# Editing a minibinder for thiamine pyrimidine synthase

The target is a bacterial thiamine pyrimidine synthase, and the binder is a 65-residue miniprotein with three helices.

Target sequence: MKILPLILSCLFALAGCGEQPAPQPAGGLPKVRLALNWFPEAEHGGFYAAQVHGYFQEQGVEVEILAGGPDAPVIQRVATGAVEFGVTNADDVLNARAQQAPVVALLAPYQTNPRCIMVHASAGITKIDQLRNLTIGLSQRPAFSHYLRKKFPLTGVQIVPYPGNVTQFLMDPRFAQQAYIFSEPFIARKQGADPQVLMVSDIGFNPYASVLIATEQTITQHPEMVQAMVRASAAGWTHYVRESGPTDQHLHALNPEMDLDLLAYGAEQSRLLVLAADQPLGSMTLERWQTLLQQMQDAELIEAGTVKAEEAFTTRFLP

Starting binder: MSRLEEIIEEAKKIFGYLLAYIGLDEEEIEEFYEAVREIFGLSDDEYEELVEALEEVKEGFEARN

This is the structural model for those sequences.
């Protein structure tokens, strides 16, 4: 792209000129840091809602939410004590524990994982086990991709790198791609496509998403702070899935790529994925952690005998 | 932070944003690396450090997505 150097030059010049941080307010509340695993989006809405609506302050903590991105080493930052709390997915927790990082899941807002494969409705494919004779933009490193490629024959499927956008999907009726239900299907539909969404959870691979984590040491040494964080975060998620307007405005201000209609759509989809019948918000069960561990071992992502599922989470601080 | 560390940290933020919301092919990625080198006049050693850091961002994008 011939304009990229000019854009970068302007961006770096502006960053250099205006990079002084605002003074930290004098505060009497303990400060904690929450590191996100991605840029601010609807998948973090409940944490931002807790901030926007004062639930962290009500619990006696001041929380700095740190945006993530592709270079967001959340596990490393939490495990080393660089931050007190992190957000990640349950499969990352298990993988981290296999690498002897003592991180523990505290709250699991997404009871249903938002990851999907989108195909064109014209392909006549309505289930993941029907995927055949397509080109699929699919990253090969994530756990869901390993699970899918190991479990299903994918006859006549050509796997190419996930493109990070919907352009190839829009131009080729035989192109399918990985997606999050909040994002690519909505964007493609706005641009006139008719995507059919195939939820990865429908084939039984369903890690908890946007999981709040801390270390074993933080839990042992600061249980009141952990309780405050979990209680406030649960309140934030409860608020967000019922009413997201102020939180959507806040997210849009933090991340202008997240248009308000996309954020409102993401909040609506989050209601469906966060709320489970007969379960408190953010709940976890040993059975689900054991199922995920077995799936990751079957996919050869975790060596058997290196992780105990009961040590990966605690329900001690859940309301 | 050193001057180089500041350049790398800012380049990682911008690169990560481009990967996530624009999408870059391999040629465009190479163009980004070269643009940072040209803008800041990086030495060969500094450029190698930059490329290593940005390749880690690319790997993080692929691991998540």
């Amino acid at each position: 792209m011939k304009i990229l150097p000019l854009i970068l030059s302007c961006l770096f010049a502006l960053a250099g000129c205006g990079e002084q941080p605002a003074p930290q307010p004098a505060g009497g509340l303990p400060k904690v840091r929450l590191a996100l695993n991605w840029f601010p989006e609807a998948e973090h809405g409940g944490f931002y809602a807790a901030q926007v609506h004062g639930y962290f302050q009500e619990q006696g903590v001041e929380v700095e939410i740190l945006a993530g991105g592709p270079d967001a080493p959340v596990i490393q930052r939490v495990a080393t004590g660089a931050v007190e709390f992190g957000v990640t997915n349950a499969d990352d927790v298990l993988n981290a524990r296999a690498q002897q990082a003592p991180v523990v899941a505290l709250l699991a807002p997404y009871q249903t994982n938002p990851r999907c494969i989108m195909v064109h409705a014209s392909a006549g494919i309505t289930k993941i086990d029907q995927l055949r004779n397509l080109t699929i933009g699919l990253s090969q490193r994530p756990a869901f991709s390993h699970y899918l490629r190991k479990k299903f024959p994918l006859t006549g499927v050509q796997i190419v790198p996930y493109p990070g956008n919907v352009t190839q999907f829009l131009m080729d009726p035989r192109f399918a791609q990985q997606a999050y239900i909040f994002s690519e299907p909505f964007i493609a539909r706005k641009q006139g496509a008719d995507p059919q969404v195939l939820m990865v959870s429908d084939i039984g691979f369903n890690p908890y998403a946007s999981v709040l984590i801390a270390t074993e040491q933080t839990i042992t040494q600061h249980p009141e702070m952990v309780q405050a964080m979990v209680r406030a975060s649960a309140a934030g998620w409860t608020h967000y899935v019922r009413e997201s307007g102020p939180t959507d405005q806040h997210l849009h201000a933090l991340n202008p790529e997240m248009d308000l209609d996309l954020l409102a759509y993401g909040a609506e989809q989050s209601r469906l994925l966060v709320l489970a019948a007969d379960q408190p918000l953010g709940s976890m069960t040993l059975e689900r952690w054991q199922t995920l561990l077995q799936q990751m071992q079957d996919a050869e992502l975790i060596e058997a005998g290196t992780v105990k599922a009961e040590e990966a989470f605690t329900t001690r601080f859940l309301p | 932070m050193s001057r180089l560390e500041e350049i790398i940290e800012e380049a990682k933020k911008i690169f990560g944003y481009l990967l996530a919301y624009i999408g870059l092919d391999e040629e465009e990625i190479e163009e980004f690396y070269e643009a940072v080198r040209e803008i800041f006049g990086l030495s060969d050693d500094e450029y190698e450090e930059l490329v290593e850091a940005l390749e880690e961002v690319k790997e993080g994008f692929e691991a998540r997505n």

The site is built mostly from target loops. It offers aromatic residues (W38, F39, Y162), acidic ones (E41, E43, D71, E257) and the basic R115 and R141. Every structure and outcome here is computed, not measured.

Each round edits the best design so far, called the parent sequence.

## Round 1: K12F and G60N

Is this pair enhancing, neutral or detrimental for affinity?

Prediction: Detrimental, so the parent sequence stays.

Binder K12, in helix 1, forms a salt bridge with target D71, while G60 in helix 3 grazes target P70. The variant cannot be placed reliably. Phenylalanine cannot pair with an acid and asparagine adds bulk, so either edit could be responsible.

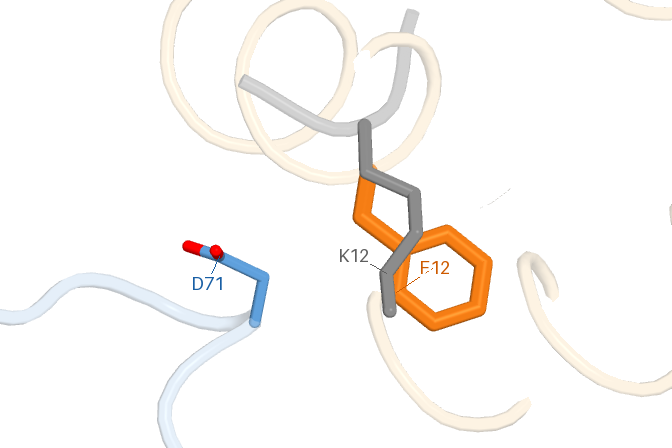
K12F near target D71, with the old side chain gray, the new one orange and target residues blue. The close-ups each come from a single predicted structure, whose polar contacts are dashed; the text goes by what most predictions agree on, which may be fewer bonds.

## Round 2: Y17K

Does Y17K weaken binding?

Prediction: No, it strengthens it, and Y17K joins the parent sequence.

The helix 1 tyrosine rests against target E257. Lysine instead lies along target F39 and hydrogen-bonds to N255, probably benefiting from a greasy stem with a polar tip. The gain comes even though binder E59 loses its salt bridge to target R141.

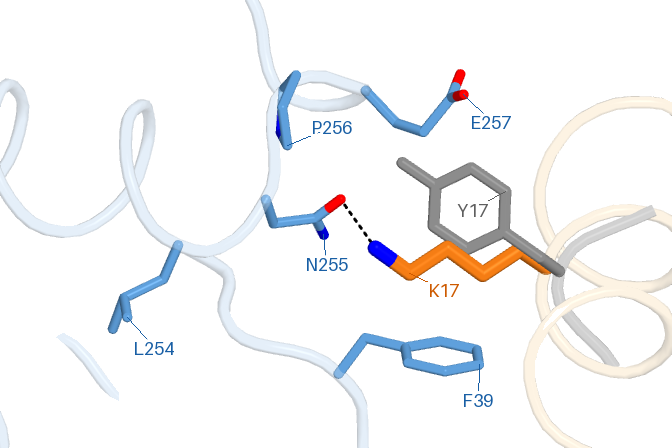
Y17K among target F39, N255 and E257.

## Round 3: R64W

Does R64W tighten or loosen the modelled complex?

Prediction: It loosens the complex, and the edit is dropped.

Binder R64, at the end of helix 3, leans on target W38 and forms a salt bridge with E43. Tryptophan keeps a backbone hydrogen bond to target R115 and touches N37, W38, P70 and D92. That broader contact apparently cannot replace the charge pair.

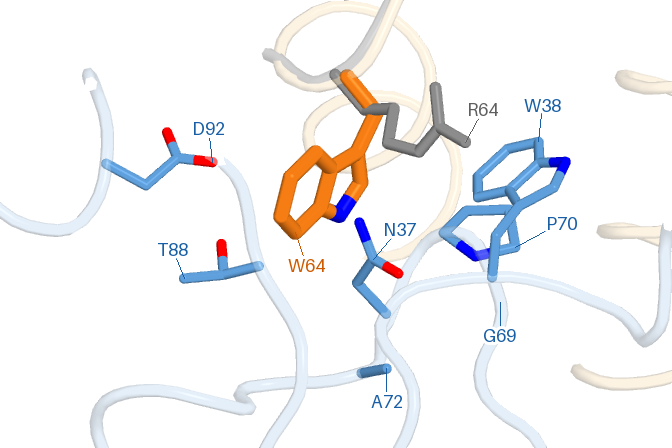
R64W with target N37, W38, P70 and D92.

## Round 4: K13E

With K13E, would the complex be more or less stable?

Prediction: About equally stable, so the parent sequence is unchanged.

Neither residue makes lasting target contact from this helix 1 position, which may explain why reversing the charge matters so little. Binder K17 loses its hydrogen bond to target N255 at no evident cost.

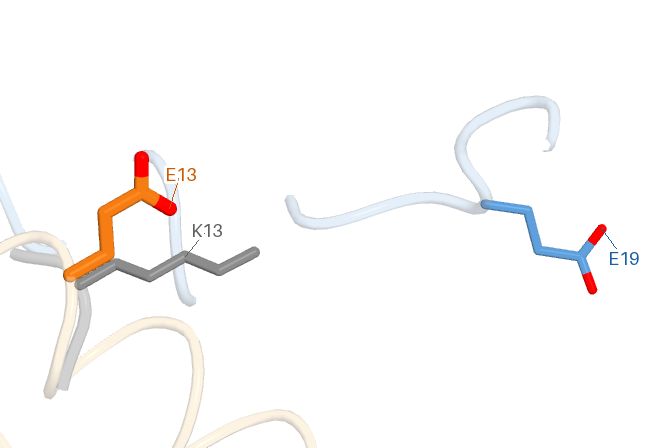
K13E near target E19.

## Round 5: L24K and E59G

Which binds more strongly, this variant or the parent sequence?

Prediction: The parent sequence, by a wide margin, and it stays.

Binder L24, in a loop, touches target I3, and E59 in helix 3 has a backbone hydrogen bond to target R141. Both contacts vanish and the binder sits differently. Lost hydrophobic contact or a glycine-loosened helix could be the cause.

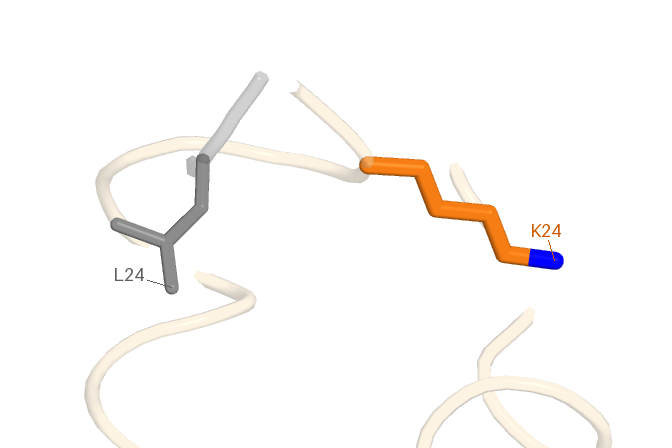
L24K, with the old binder laid onto the new pose and no target residue close enough to draw.

## Round 6: F61Y and N65V

How does this pair affect affinity?

Prediction: It enhances it, and both edits carry forward.

In helix 3, tyrosine 61 keeps the phenylalanine's contacts with target W38 and P70, though not Y162. At the binder's tip, N65 touches target Y162 and has backbone hydrogen bonds to S139 and Q178. Valine adds W38 contact and bonds through the backbone to R115 and Q178, while binder E62 takes over S139.

A small hydrophobic residue plausibly suits these aromatic neighbors, but neither edit is tested alone.

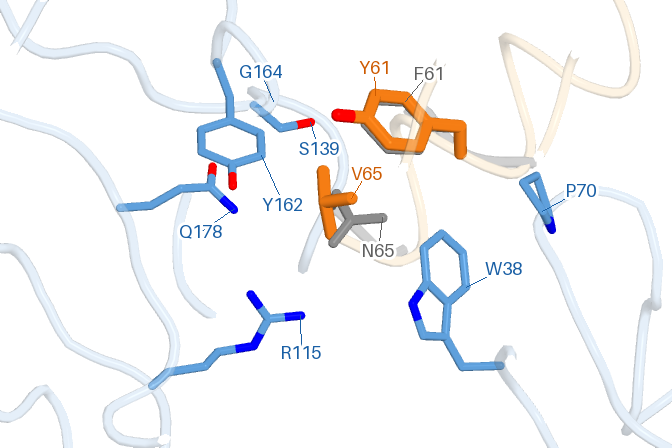
F61Y and N65V with target W38, P70, R115, Y162 and Q178.

## Round 7: A20S and F40N

Do these edits weaken binding?

Prediction: Yes, they do, and both are discarded.

Binder A20, in helix 1, nestles against target W38 and F39, whereas serine retains only F39. In helix 2, F40 touches target L14, which asparagine does not. Both edits put polar groups at hydrophobic contacts, so either may contribute.

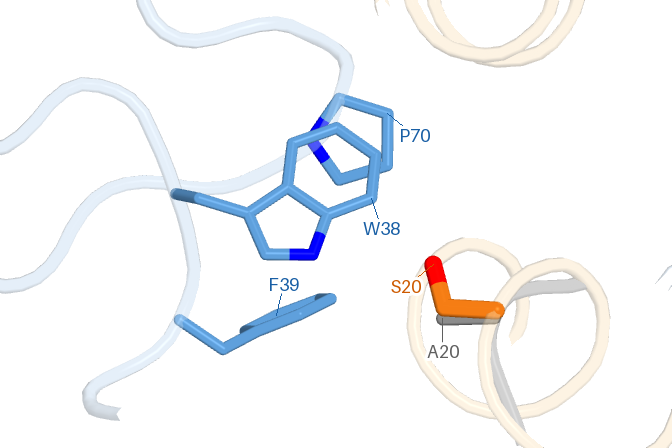
A20S beside target W38, F39 and P70.

## Round 8: E10D

Does E10D tighten or loosen the complex?

Prediction: Neither, and the parent sequence keeps E10.

The helix 1 glutamate touches target L14, and the shorter aspartate has no persistent partner. That contact seems dispensable.

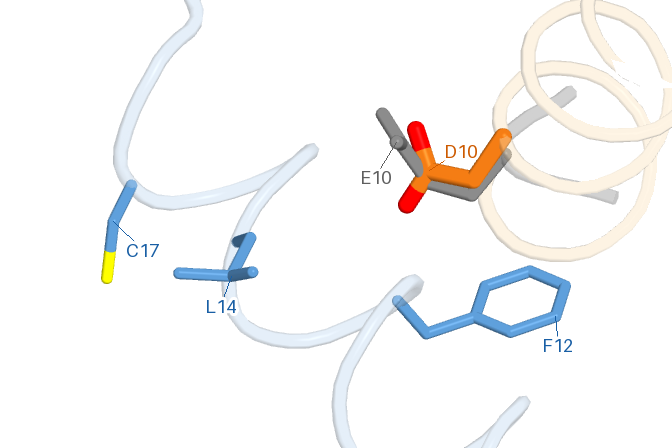
E10D near target F12, L14 and C17.

## Round 9: E31H

Would E31H make the complex more or less stable?

Prediction: About as stable as before, so it is not adopted.

Binder E31, in helix 2, only brushes target M1 and I3, and histidine makes no regular contact. There is probably little here to lose.

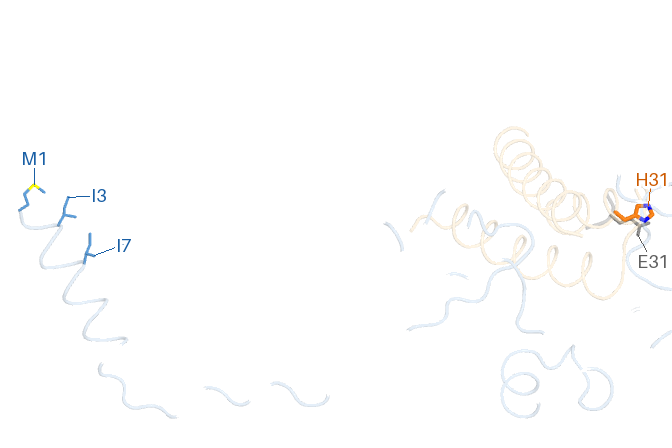
E31H near target M1, I3 and I7.

## Round 10: Y21V and G60I

How does this variant rank against the parent sequence?

Prediction: The parent sequence binds far more strongly and is retained.

Binder Y21, in helix 1, fits among target F39, E41, E257 and M258, hydrogen-bonding to E41 and N255. Valine, with no ring or hydroxyl, keeps only E257. Isoleucine 60 presses against target P70 and P73, and binder K12 loses its salt bridge to D71.

Losing the tyrosine is a likely cause, though added bulk at 60 could also hurt, as in round 1.

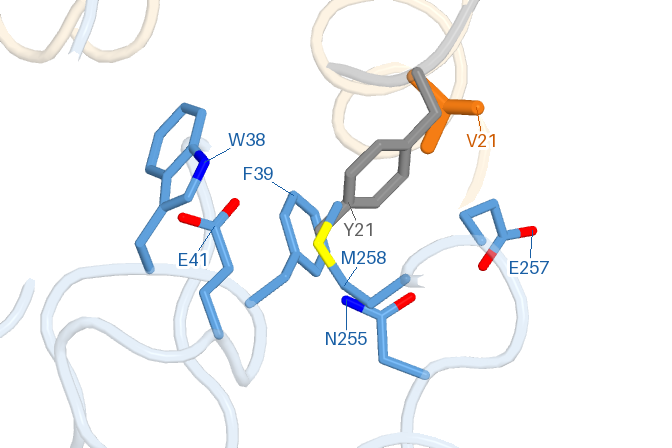
Y21V among target F39, E41, N255, E257 and M258.

## Round 11: R64T

Does R64T enhance affinity, harm it or leave it alone?

Prediction: It is strongly detrimental, and R64 stays.

Here the binder's arginine contacts target W38, pairs with E43 and hydrogen-bonds to Y180. With threonine, no dependable binding arrangement emerges. Together with R64W, this suggests the position needs both reach and positive charge.

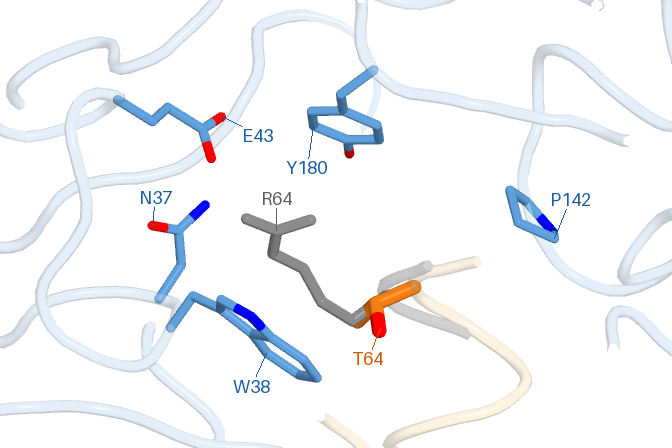
R64T laid onto the earlier design's pose, near target W38, E43 and Y180.

## Round 12: V57T and Y61V

Is binding weakened by these helix 3 edits?

Prediction: Yes, greatly, so neither is kept.

Threonine 57 preserves valine's contacts with target P70 and D71 and adds a hydrogen bond to D71. Valine 61 keeps P70 but loses the tyrosine's contact with target W38. The missing ring is the likelier culprit, although the edits are not separated.

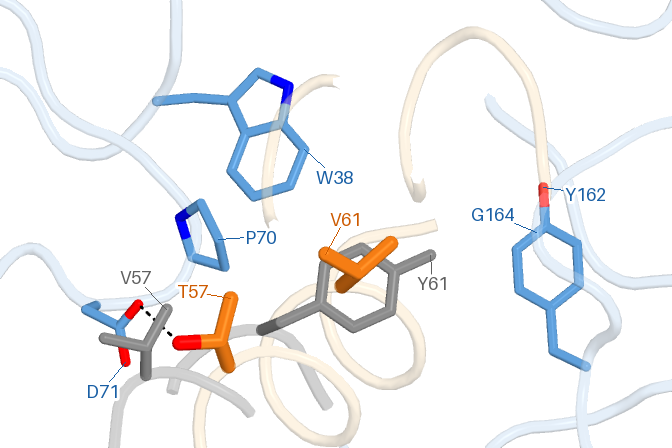
V57T and Y61V with target W38, P70, D71 and Y162.

## Round 13: K13Y

Does K13Y make the modelled complex tighter or looser?

Prediction: Tighter, and K13Y enters the parent sequence.

Where lysine has no consistent partner, tyrosine just reaches target F39. Binder R64 also gains a backbone hydrogen bond to target Y180. A ring may offer something that neither lysine nor glutamate does, but such light contact does not fully explain the gain.

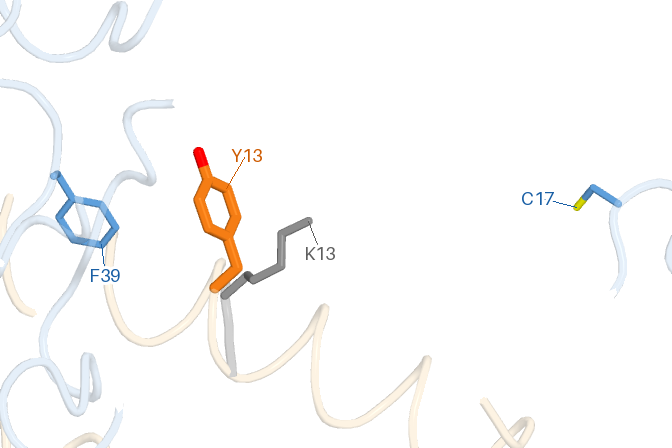
K13Y near target C17 and F39.

## Round 14: I22G and V65L

With these edits, is the complex more or less stable?

Prediction: Much less stable, and the parent sequence stands.

Glycine 22, in helix 1, keeps isoleucine's backbone hydrogen bond to target N165. Leucine 65 keeps valine's partners and also touches target S139, while binder E62 loses its bond to that serine. These small shifts hardly account for the drop. Glycine may destabilize the helix, or leucine may crowd the tip.

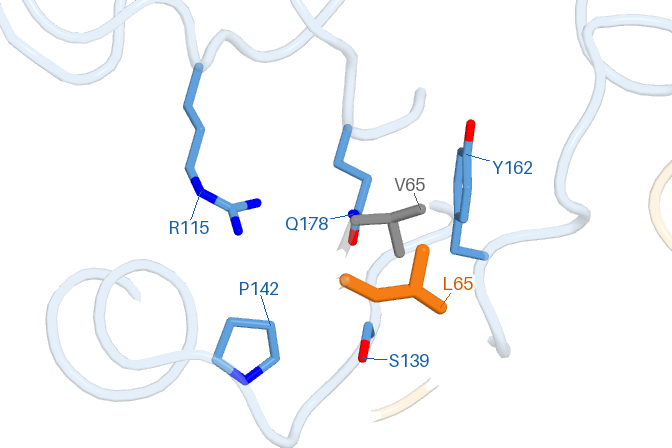
V65L with target R115, S139, Y162 and Q178.

## Round 15: A20L and E59L

Which is the stronger binder, this variant or the parent sequence?

Prediction: The parent sequence, by far, so both edits are dropped.

Binder A20 sits against target W38 and F39, and E59 against R141. The variant has no trustworthy placement. Leucine may be too large beside the rings, or a poor partner for the arginine.

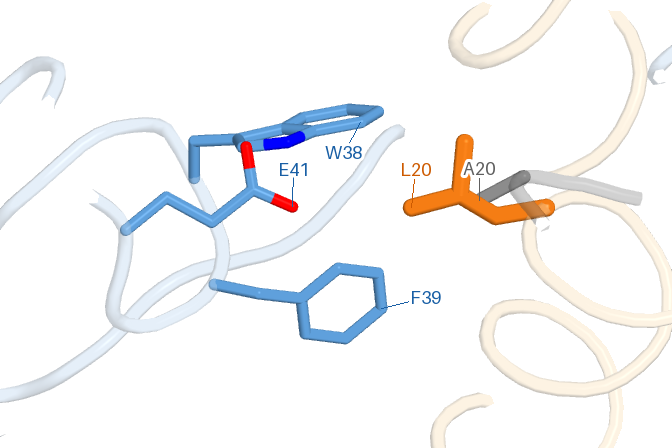
A20L beside target W38, F39 and E41.

## The best design

The best design comes from round 13 and carries K13Y, Y17K, F61Y and N65V. It is predicted to bind far better than the start, with a confidently modelled interface.

Final binder: MSRLEEIIEEAKYIFGKLLAYIGLDEEEIEEFYEAVREIFGLSDDEYEELVEALEEVKEGYEARV

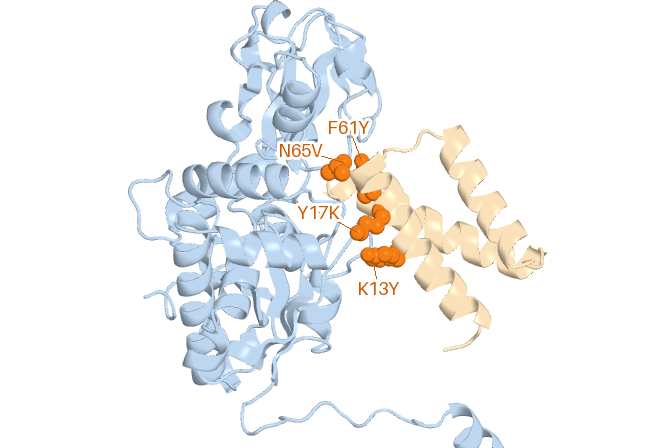
The final complex, with the target pale blue, the binder pale orange and side chains that differ from the start as orange spheres.

## What this target wants

The predictions favor an interface carried by helices 1 and 3 and the binder's tip, gathered around target W38 and F39. Single edits give the clearest preferences: arginine at binder position 64 to reach target E43, lysine at 17 beside F39 and N255, and tyrosine at 13.

Paired edits give less certain support to binder Y21 for hydrogen bonds with target E41 and N255, a small alanine at 20 against the rings, and an aromatic at 61 against W38 and P70. They also point to a compact valine at 65 by target Y162, lysine at 12 for D71, and glutamate at 59 beside R141.

The predictions argue against replacing binder R64 and, more tentatively, against shrinking 21 or 61, enlarging 20 or 60, or introducing helical glycines at 22 or 59. Binder positions 10 and 31 tolerate the edits tried but gain nothing from them.